# Reshaping a minibinder against a DUF1476 domain-containing protein

The target is a DUF1476 domain-containing protein from Alphaproteobacteria.

Target sequence: MSDIFRQKEAAEEAKAAQDDTRRFRQHVAMMRHFGRMIDEECGRPTTDLAEKLADIAVMHGLKGDVMAQLRPVIDASQVSIAEPRLHELLGQARREAGL

Starting binder: MSEKIREEIEDMEENIAELKKFIPIAIAEFLEKSPGLSPKEREEMLEEVIELVNRMPRAIKELEKQIAEKLEEGEEENN

Predicted complex (target, then binder):
């Protein structure tokens, strides 16, 4: 009785863990795309924000209000993009990452 | 130590634990899917896994550094 139920529970836990890991990879990709898009819109080299935002996703995860979480880093990078446009770029980055 | 600092430390410790867990899971998923992928798809997925393997140890080190800094900050508030 217990062996079959234990195997089924282990399979469900493994699938849930794979789903969590996939979502995490997608969030890292989303941040890379978002940082790249910001740099392109500002007309500057495209690697600095991509790597910084990807590192935030790895170190802290993405929580609740993503824009509020990223605001200090974006402000420190002296970005001159209007808030509504930033939200459009974030939405595009989310779609490119498969979210 | 303040409740805010404690919560920040606990969040960082949880992130470290998740990062340590994700590496073997990503490798296992790659090994499971690899036979069914085209050579191009396999190369792309492998590059993604390598990127995670490279980023995660550095992120863990940085989180451990930030935890140590927050612990010192918390001790100063209590004294």
């Amino acid at each position: 009785m217990s062996d079959i139920f234990r195997q089924k529970e282990a399979a469900e836990e493994a699938k849930a863990a794979q789903d969590d890991t996939r979502r995490f990879r997608q969030h890292v990709a989303m941040m890379r795309h978002f940082g790249r898009m910001i740099d392109e819109e500002c007309g500057r080299p495209t690697t600095d924000l991509a790597e910084k935002l990807a590192d935030i996703a790895v170190m802290h995860g993405l929580k609740g209000d993503v824009m509020a979480q990223l605001r200090p880093v974006i402000d420190a990078s002296q970005v001159s993009i209007a808030e509504p446009r930033l939200h459009e770029l974030l939405g595009q980055a989310r779609r490119e990452a498969g979210l | 130590m303040s409740e805010k600092i404690r919560e920040e430390i606990e969040d960082m410790e949880e992130n470290i634990a998740e990062l340590k867990k994700f590496i073997p899971i990503a490798i296992a998923e790659f090994l499971e899917k690899s036979p069914g992928l085209s050579p191009k798809e396999r190369e792309e997925m492998l590059e993604e896994v390598i990127e995670l393997v490279n980023r995660m140890p550095r992120a863990i080190k940085e989180l451990e550094k930030q935890i140590a800094e927050k612990l010192e900050e918390g001790e100063e508030e209590n004294n």

Every structure and binding effect described here is computed, not measured.

## Round 1: glutamate 32 to alanine

Predicted affinity for the target after this replacement is essentially unchanged. It removes a negative charge from the binder's first helix, but neither version settles into a reliable binding position. The starting design remains the template.

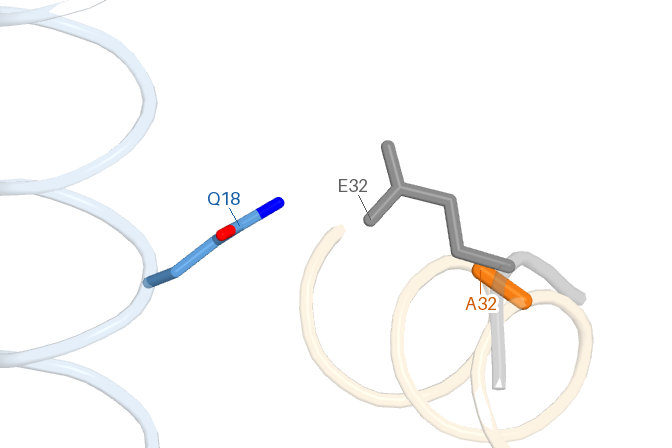
Glutamate 32 to alanine near the target's Gln18, with the old side chain gray, the new one orange and the target blue. Throughout, dashed lines are the polar contacts of just the one model drawn; some don't hold up in repeat predictions, and the text doesn't count them.

## Round 2: leucine 52 to alanine, glutamate 62 to glutamine, leucine 63 to asparagine

The binder bearing these replacements is predicted to stick less well than the template. Its second helix loses two hydrophobic side chains and a charge. With neither design docked convincingly, contacts cannot explain the decline, and the template stays.

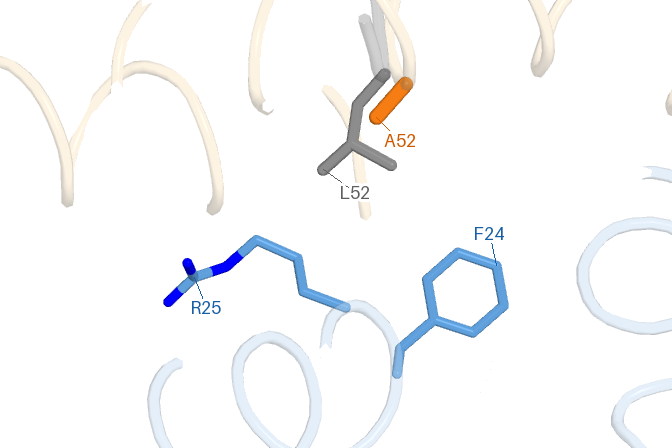
Leucine 52 to alanine, with the target's Phe24 and Arg25.

## Round 3: asparagine 15 to threonine, glutamate 29 to tryptophan, arginine 55 to histidine

For this variant, modelled binding shows a loss relative to the template. The replacements span both helices, but there is still no dependable interface to interpret. All three are dropped.

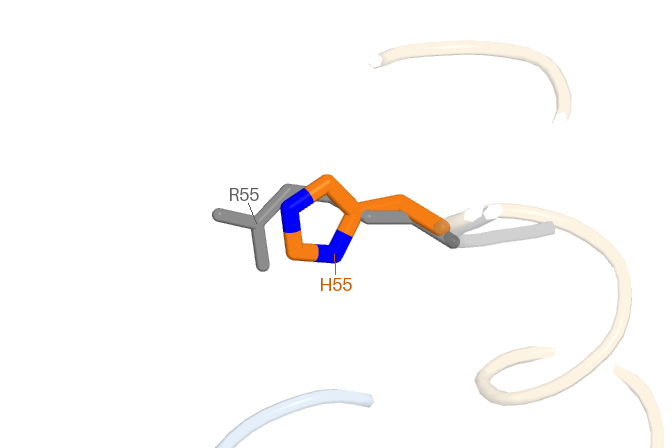
Arginine 55 to histidine, with the old binder laid onto the new pose and no target residue close enough to draw.

## Round 4: phenylalanine 22 to histidine, isoleucine 25 to glutamate, lysine 61 to proline

Introduced together, these replacements greatly improve predicted affinity. A well-defined complex appears for the first time. On the binder's first helix, His22 rests against the target's Asp20, Thr21 and Phe24 and hydrogen-bonds to Thr21, while Glu25 lies against the target's Ala17 and Thr21. Pro61, in the second helix, makes no lasting contact.

Histidine offers a flat ring like phenylalanine's but adds hydrogen-bonding nitrogens, which plausibly suits this partly polar patch. The round cannot apportion credit among the three, and all enter the template.

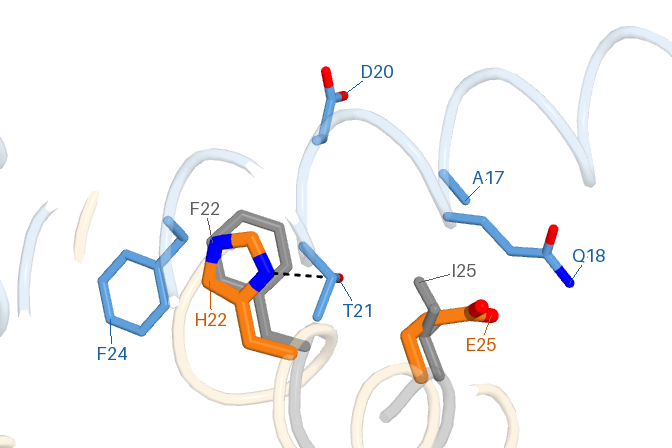
Phenylalanine 22 to histidine and isoleucine 25 to glutamate, with the target's Ala17, Asp20, Thr21 and Phe24.

## Round 5: arginine 58 to isoleucine, alanine 59 to arginine, leucine 63 to glutamine

Set against the template, this variant is a far weaker predicted binder. In the template's second helix, Arg58 forms a salt bridge with the target's Asp55, Ala59 grazes its Val58 and Met59, and Leu63 leans on that methionine. The variant no longer docks reliably, perhaps because it removes a charge pair and puts polar groups against a hydrophobic patch. It is discarded.

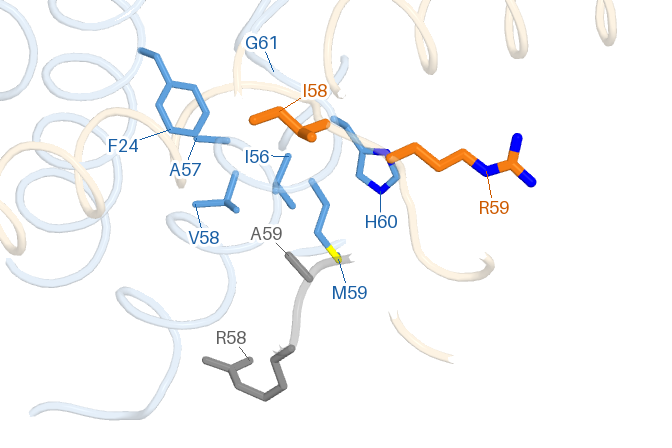
Arginine 58 to isoleucine and alanine 59 to arginine, laid onto the earlier pose near the target's Phe24, Val58 and Met59.

## Round 6: alanine 26 to threonine, glutamate 51 to serine, alanine 68 to lysine

Computed affinity after these replacements is improved. In the first helix, Ala26 only brushed the target's Thr21, whereas Thr26 sits against its Arg25. In the second, Ser51 gives up the glutamate's salt bridge with the target's Arg32, and position 68 has no steady contact before or after.

Elsewhere, the binder's Glu32 loses a hydrogen bond to the target's Gln18, and its Glu48 leaves the target's Arg25. One likely repulsion disappears (binder Lys33, target Arg22) and another appears (binder Arg55, target Arg32). These mixed changes do not clearly explain the gain. All three replacements join the template.

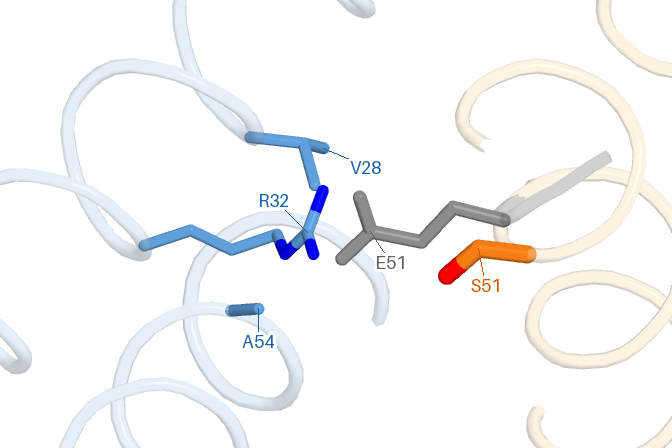
Glutamate 51 to serine, with the target's Val28, Arg32 and Ala54.

## Round 7: histidine 22 to serine

The binder bearing this replacement is expected to stick far less well than the template. His22 touched the target's Asp20, Thr21 and Phe24; with serine, no clear docking position survives. Serine can hydrogen-bond but is probably too small to cover this patch. This single change shows how much the model depends on His22, which stays.

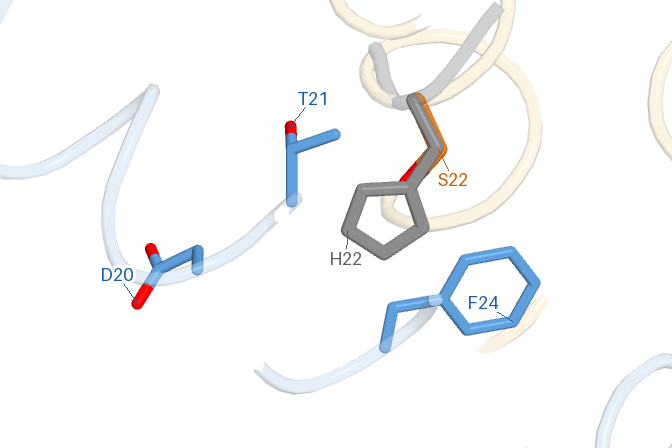
Histidine 22 to serine, with the target's Asp20, Thr21 and Phe24.

## Round 8: glutamate 29 to alanine, arginine 55 to glutamate, glutamine 66 to methionine

Modelled binding here shows a large loss relative to the template. The binder's Glu29 had paired with the target's Arg25, and its Arg55 with the target's Glu51 and Asp55. Gln66 merely skimmed the target's Met59 and His60. Removing salt bridges from both helices and placing an acid beside two others could explain why the complex becomes uncertain. The template stands.

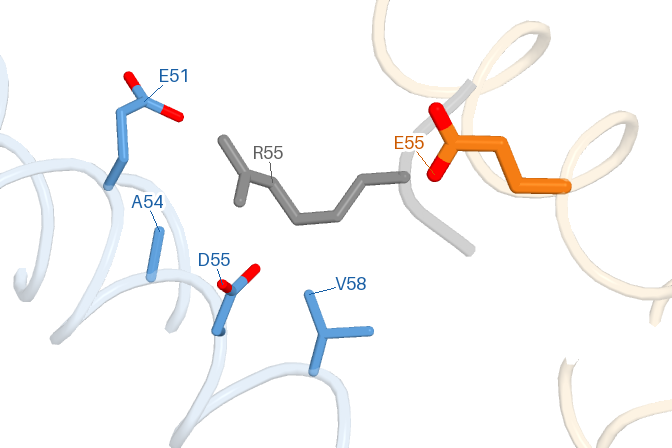
Arginine 55 to glutamate, laid onto the earlier pose beside the target's Glu51, Ala54, Asp55 and Val58.

## Round 9: threonine 26 to methionine, arginine 55 to glutamine, alanine 59 to glycine

Together, these replacements severely compromise predicted affinity. No reliable complex forms. Neutral glutamine cannot reproduce Arg55's salt bridges, while glycine removes the methyl group touching the target's Met59 and may loosen the helix. Methionine also replaces the threonine that met the target's Arg25. Any of them could contribute, and none is kept.

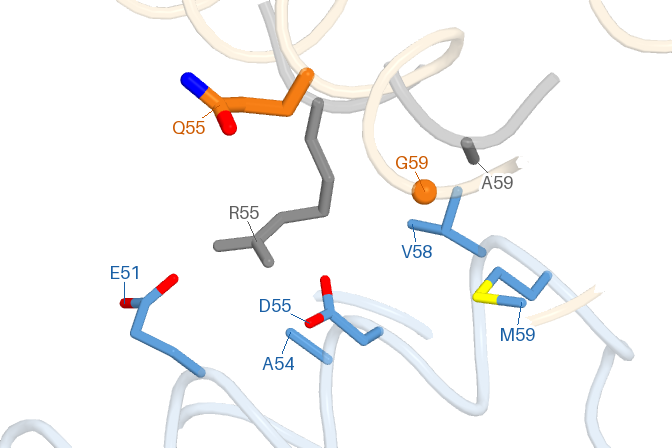
Arginine 55 to glutamine and alanine 59 to glycine, laid onto the earlier pose near the target's Glu51, Asp55 and Met59.

## Round 10: proline 57 to leucine

This variant is a much stronger predicted binder than the template. Neither side chain steadily touches the target, and the binder's Thr26 even loses its contact with the target's Arg25, so contacts do not explain the gain. Proline disrupts helical hydrogen bonding, so leucine may steady the second helix between the contacting residues Arg55 and Ala59. Leu57 enters the template.

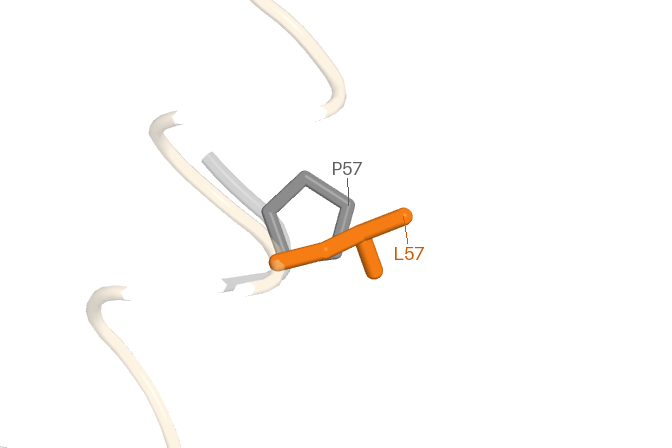
Proline 57 to leucine, with no target residue close enough to draw.

## Round 11: aspartate 11 to glutamate, glutamate 25 to threonine, leucine 52 to phenylalanine

Predicted affinity after these replacements is about the same. Phe52 covers the target's Phe24, Arg25 and Val28 just as leucine did, suggesting either hydrophobic side chain fits. Thr25 keeps the contact with the target's Thr21 and adds Gln18, to which the binder's Glu32 also hydrogen-bonds again. Position 11 loses a faint touch on the target's Lys63. The template is retained.

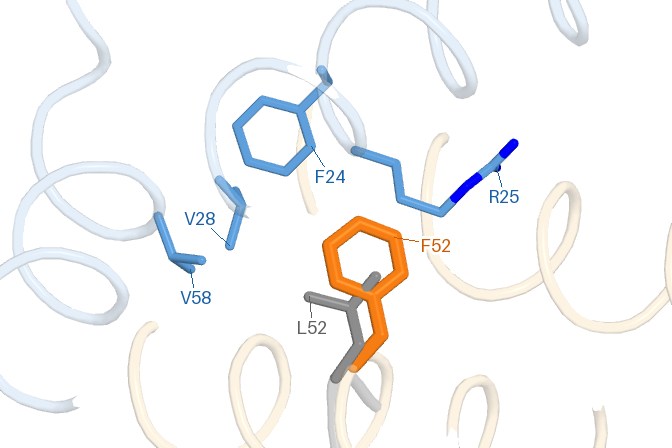
Leucine 52 to phenylalanine, with the target's Phe24, Arg25, Val28 and Val58.

## Round 12: leucine 19 to asparagine, glutamate 25 to aspartate, alanine 59 to proline

The binder bearing these replacements is modelled to stick far less well than the template. Its placement becomes uncertain. Polar asparagine seems a poor substitute for Leu19 against the target's Phe24 and Val58, aspartate may meet the target's Thr21 less well, and proline may distort the helix facing its Met59. All are dropped.

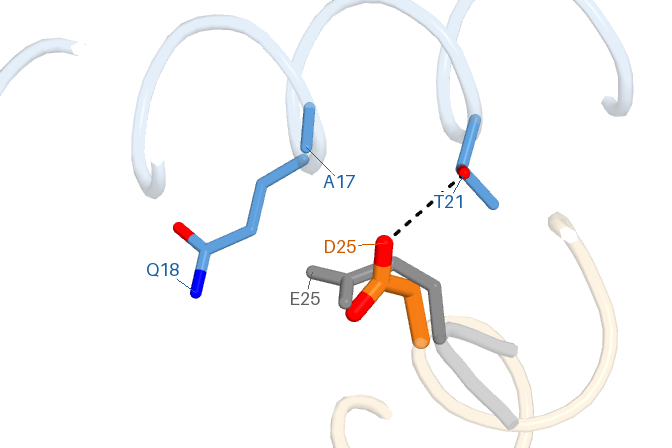
Glutamate 25 to aspartate, with the target's Ala17, Gln18 and Thr21.

## Round 13: aspartate 11 to glutamate, glutamate 13 to lysine, glutamate 72 to alanine

Computed binding for this variant is roughly on a par with the template. Positions 13 and 72, one on each helix, make no persistent contact, and position 11 loses only its glancing touch on the target's Lys63. Distance from the main interface probably explains the tolerance. The template stays.

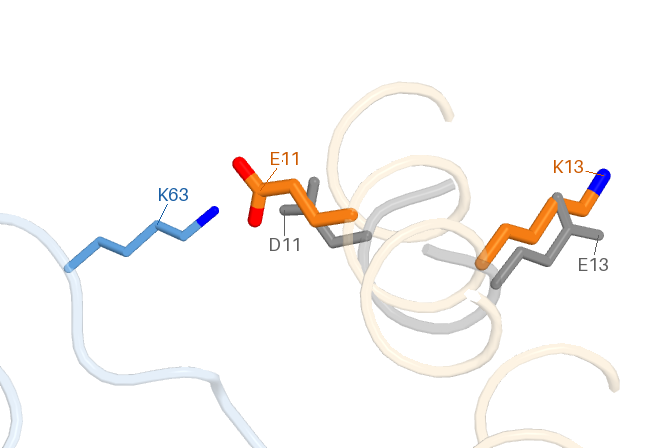
Aspartate 11 to glutamate and glutamate 13 to lysine, with the target's Lys63.

## Round 14: lysine 21 to isoleucine, glutamate 41 to alanine, glutamine 66 to leucine

Introduced together, these replacements sharply reduce predicted affinity. Docking becomes unreliable. The binder's Lys21, in the first helix, had formed a salt bridge with the target's Asp20, which isoleucine cannot do. Glu41 had no steady contact and Gln66 only slight ones, making the lost bridge a likely but unproven cause. None is kept.

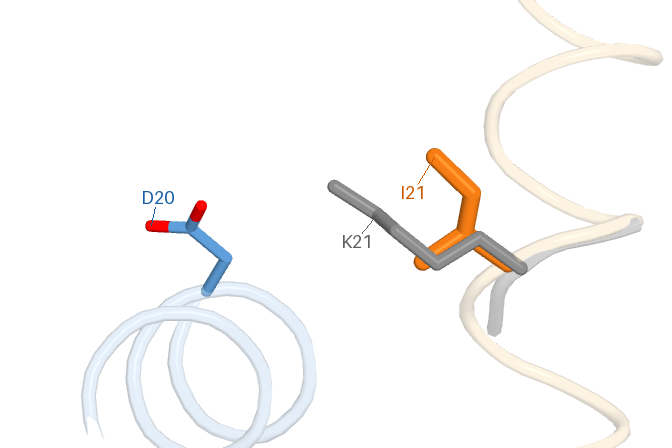
Lysine 21 to isoleucine, with the target's Asp20.

## Round 15: asparagine 54 to glycine

This variant and the template are about equivalent predicted binders. Neither residue at this second-helix position holds a contact with the target, and any added flexibility appears tolerated. Asn54 stays.

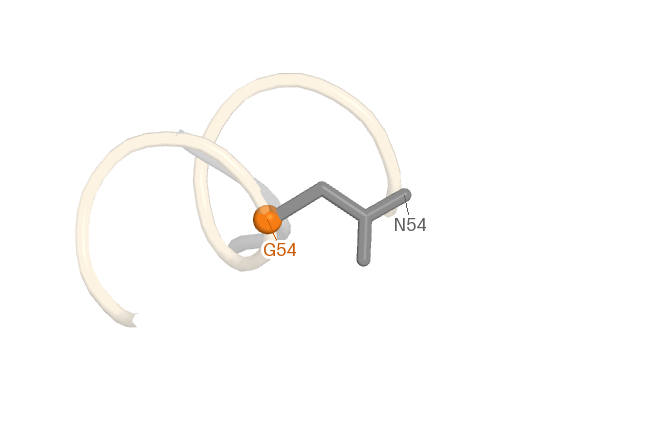
Asparagine 54 to glycine, with no target residue close enough to draw.

## Round 16: aspartate 11 to tyrosine, asparagine 15 to leucine, alanine 59 to tryptophan

Predicted affinity after these replacements is greatly reduced. The complex persists, and Tyr11 takes over Asn15's hydrogen bond to the backbone of the target's Met59, while Leu15 rests on that residue. Trp59 spreads across the target's Asp55, Val58 and Met59, hydrogen-bonding to Asp55.

However, the binder's His22, Arg55 and Glu62 lose contacts with the target's Asp20, Glu51 backbone and Met59, respectively. The added bulk may push the binder out of its seat. The template stands.

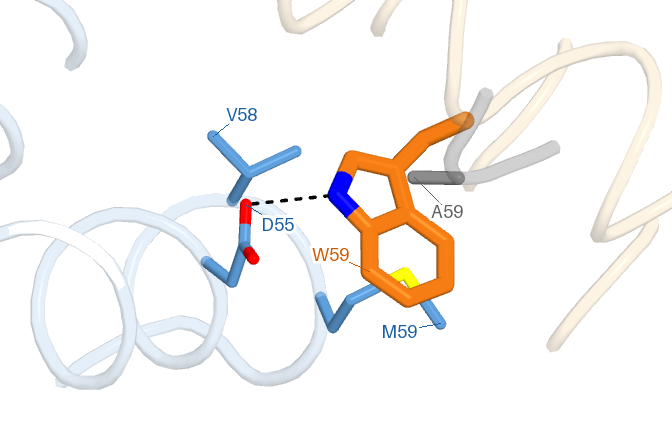
Alanine 59 to tryptophan, with the target's Asp55, Val58 and Met59.

## The resulting design

The best design combines the replacements from rounds 4, 6 and 10. It is predicted to bind far better than the start, through a confidently modelled interface.

Final binder: MSEKIREEIEDMEENIAELKKHIPETIAEFLEKSPGLSPKEREEMLEEVISLVNRMLRAIPELEKQIKEKLEEGEEENN

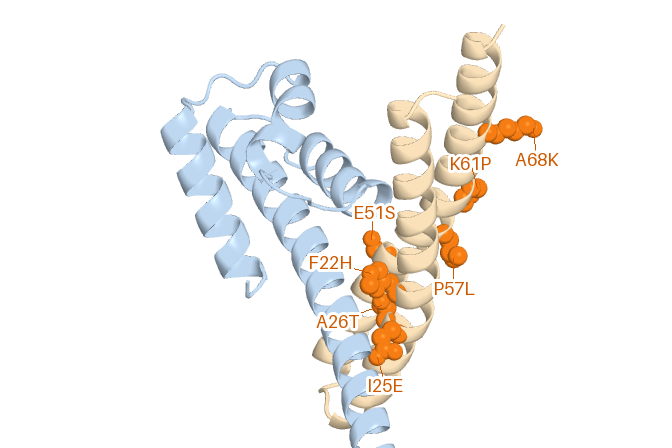
The whole final complex, with the target pale blue, the binder pale orange and side chains that differ from the start as orange spheres.

## What this target wants

The predictions favor a hydrophobic center. The binder's Leu19, Leu52 and Met56 meet the target's Phe24, with phenylalanine also tolerated at 52. Binder Ala59, Glu62 and Leu63 surround the target's Met59, whose backbone hydrogen-bonds to binder Asn15.

Beside that center, they favor histidine at binder position 22, which both covers and hydrogen-bonds to the target's Thr21, and glutamate or threonine at 25. Complementary charges complete the interface: binder Lys21 pairs with target Asp20, binder Glu29 with target Arg25, and binder Arg55 with target Glu51 and Asp55.

The clearest single-replacement lessons are to avoid serine at 22 and to prefer leucine over proline at 57, although Pro61 is accommodated. The predictions also discourage removing those salt bridges, making 19 or 63 polar, or replacing Ala59, though such changes were only tried in combination.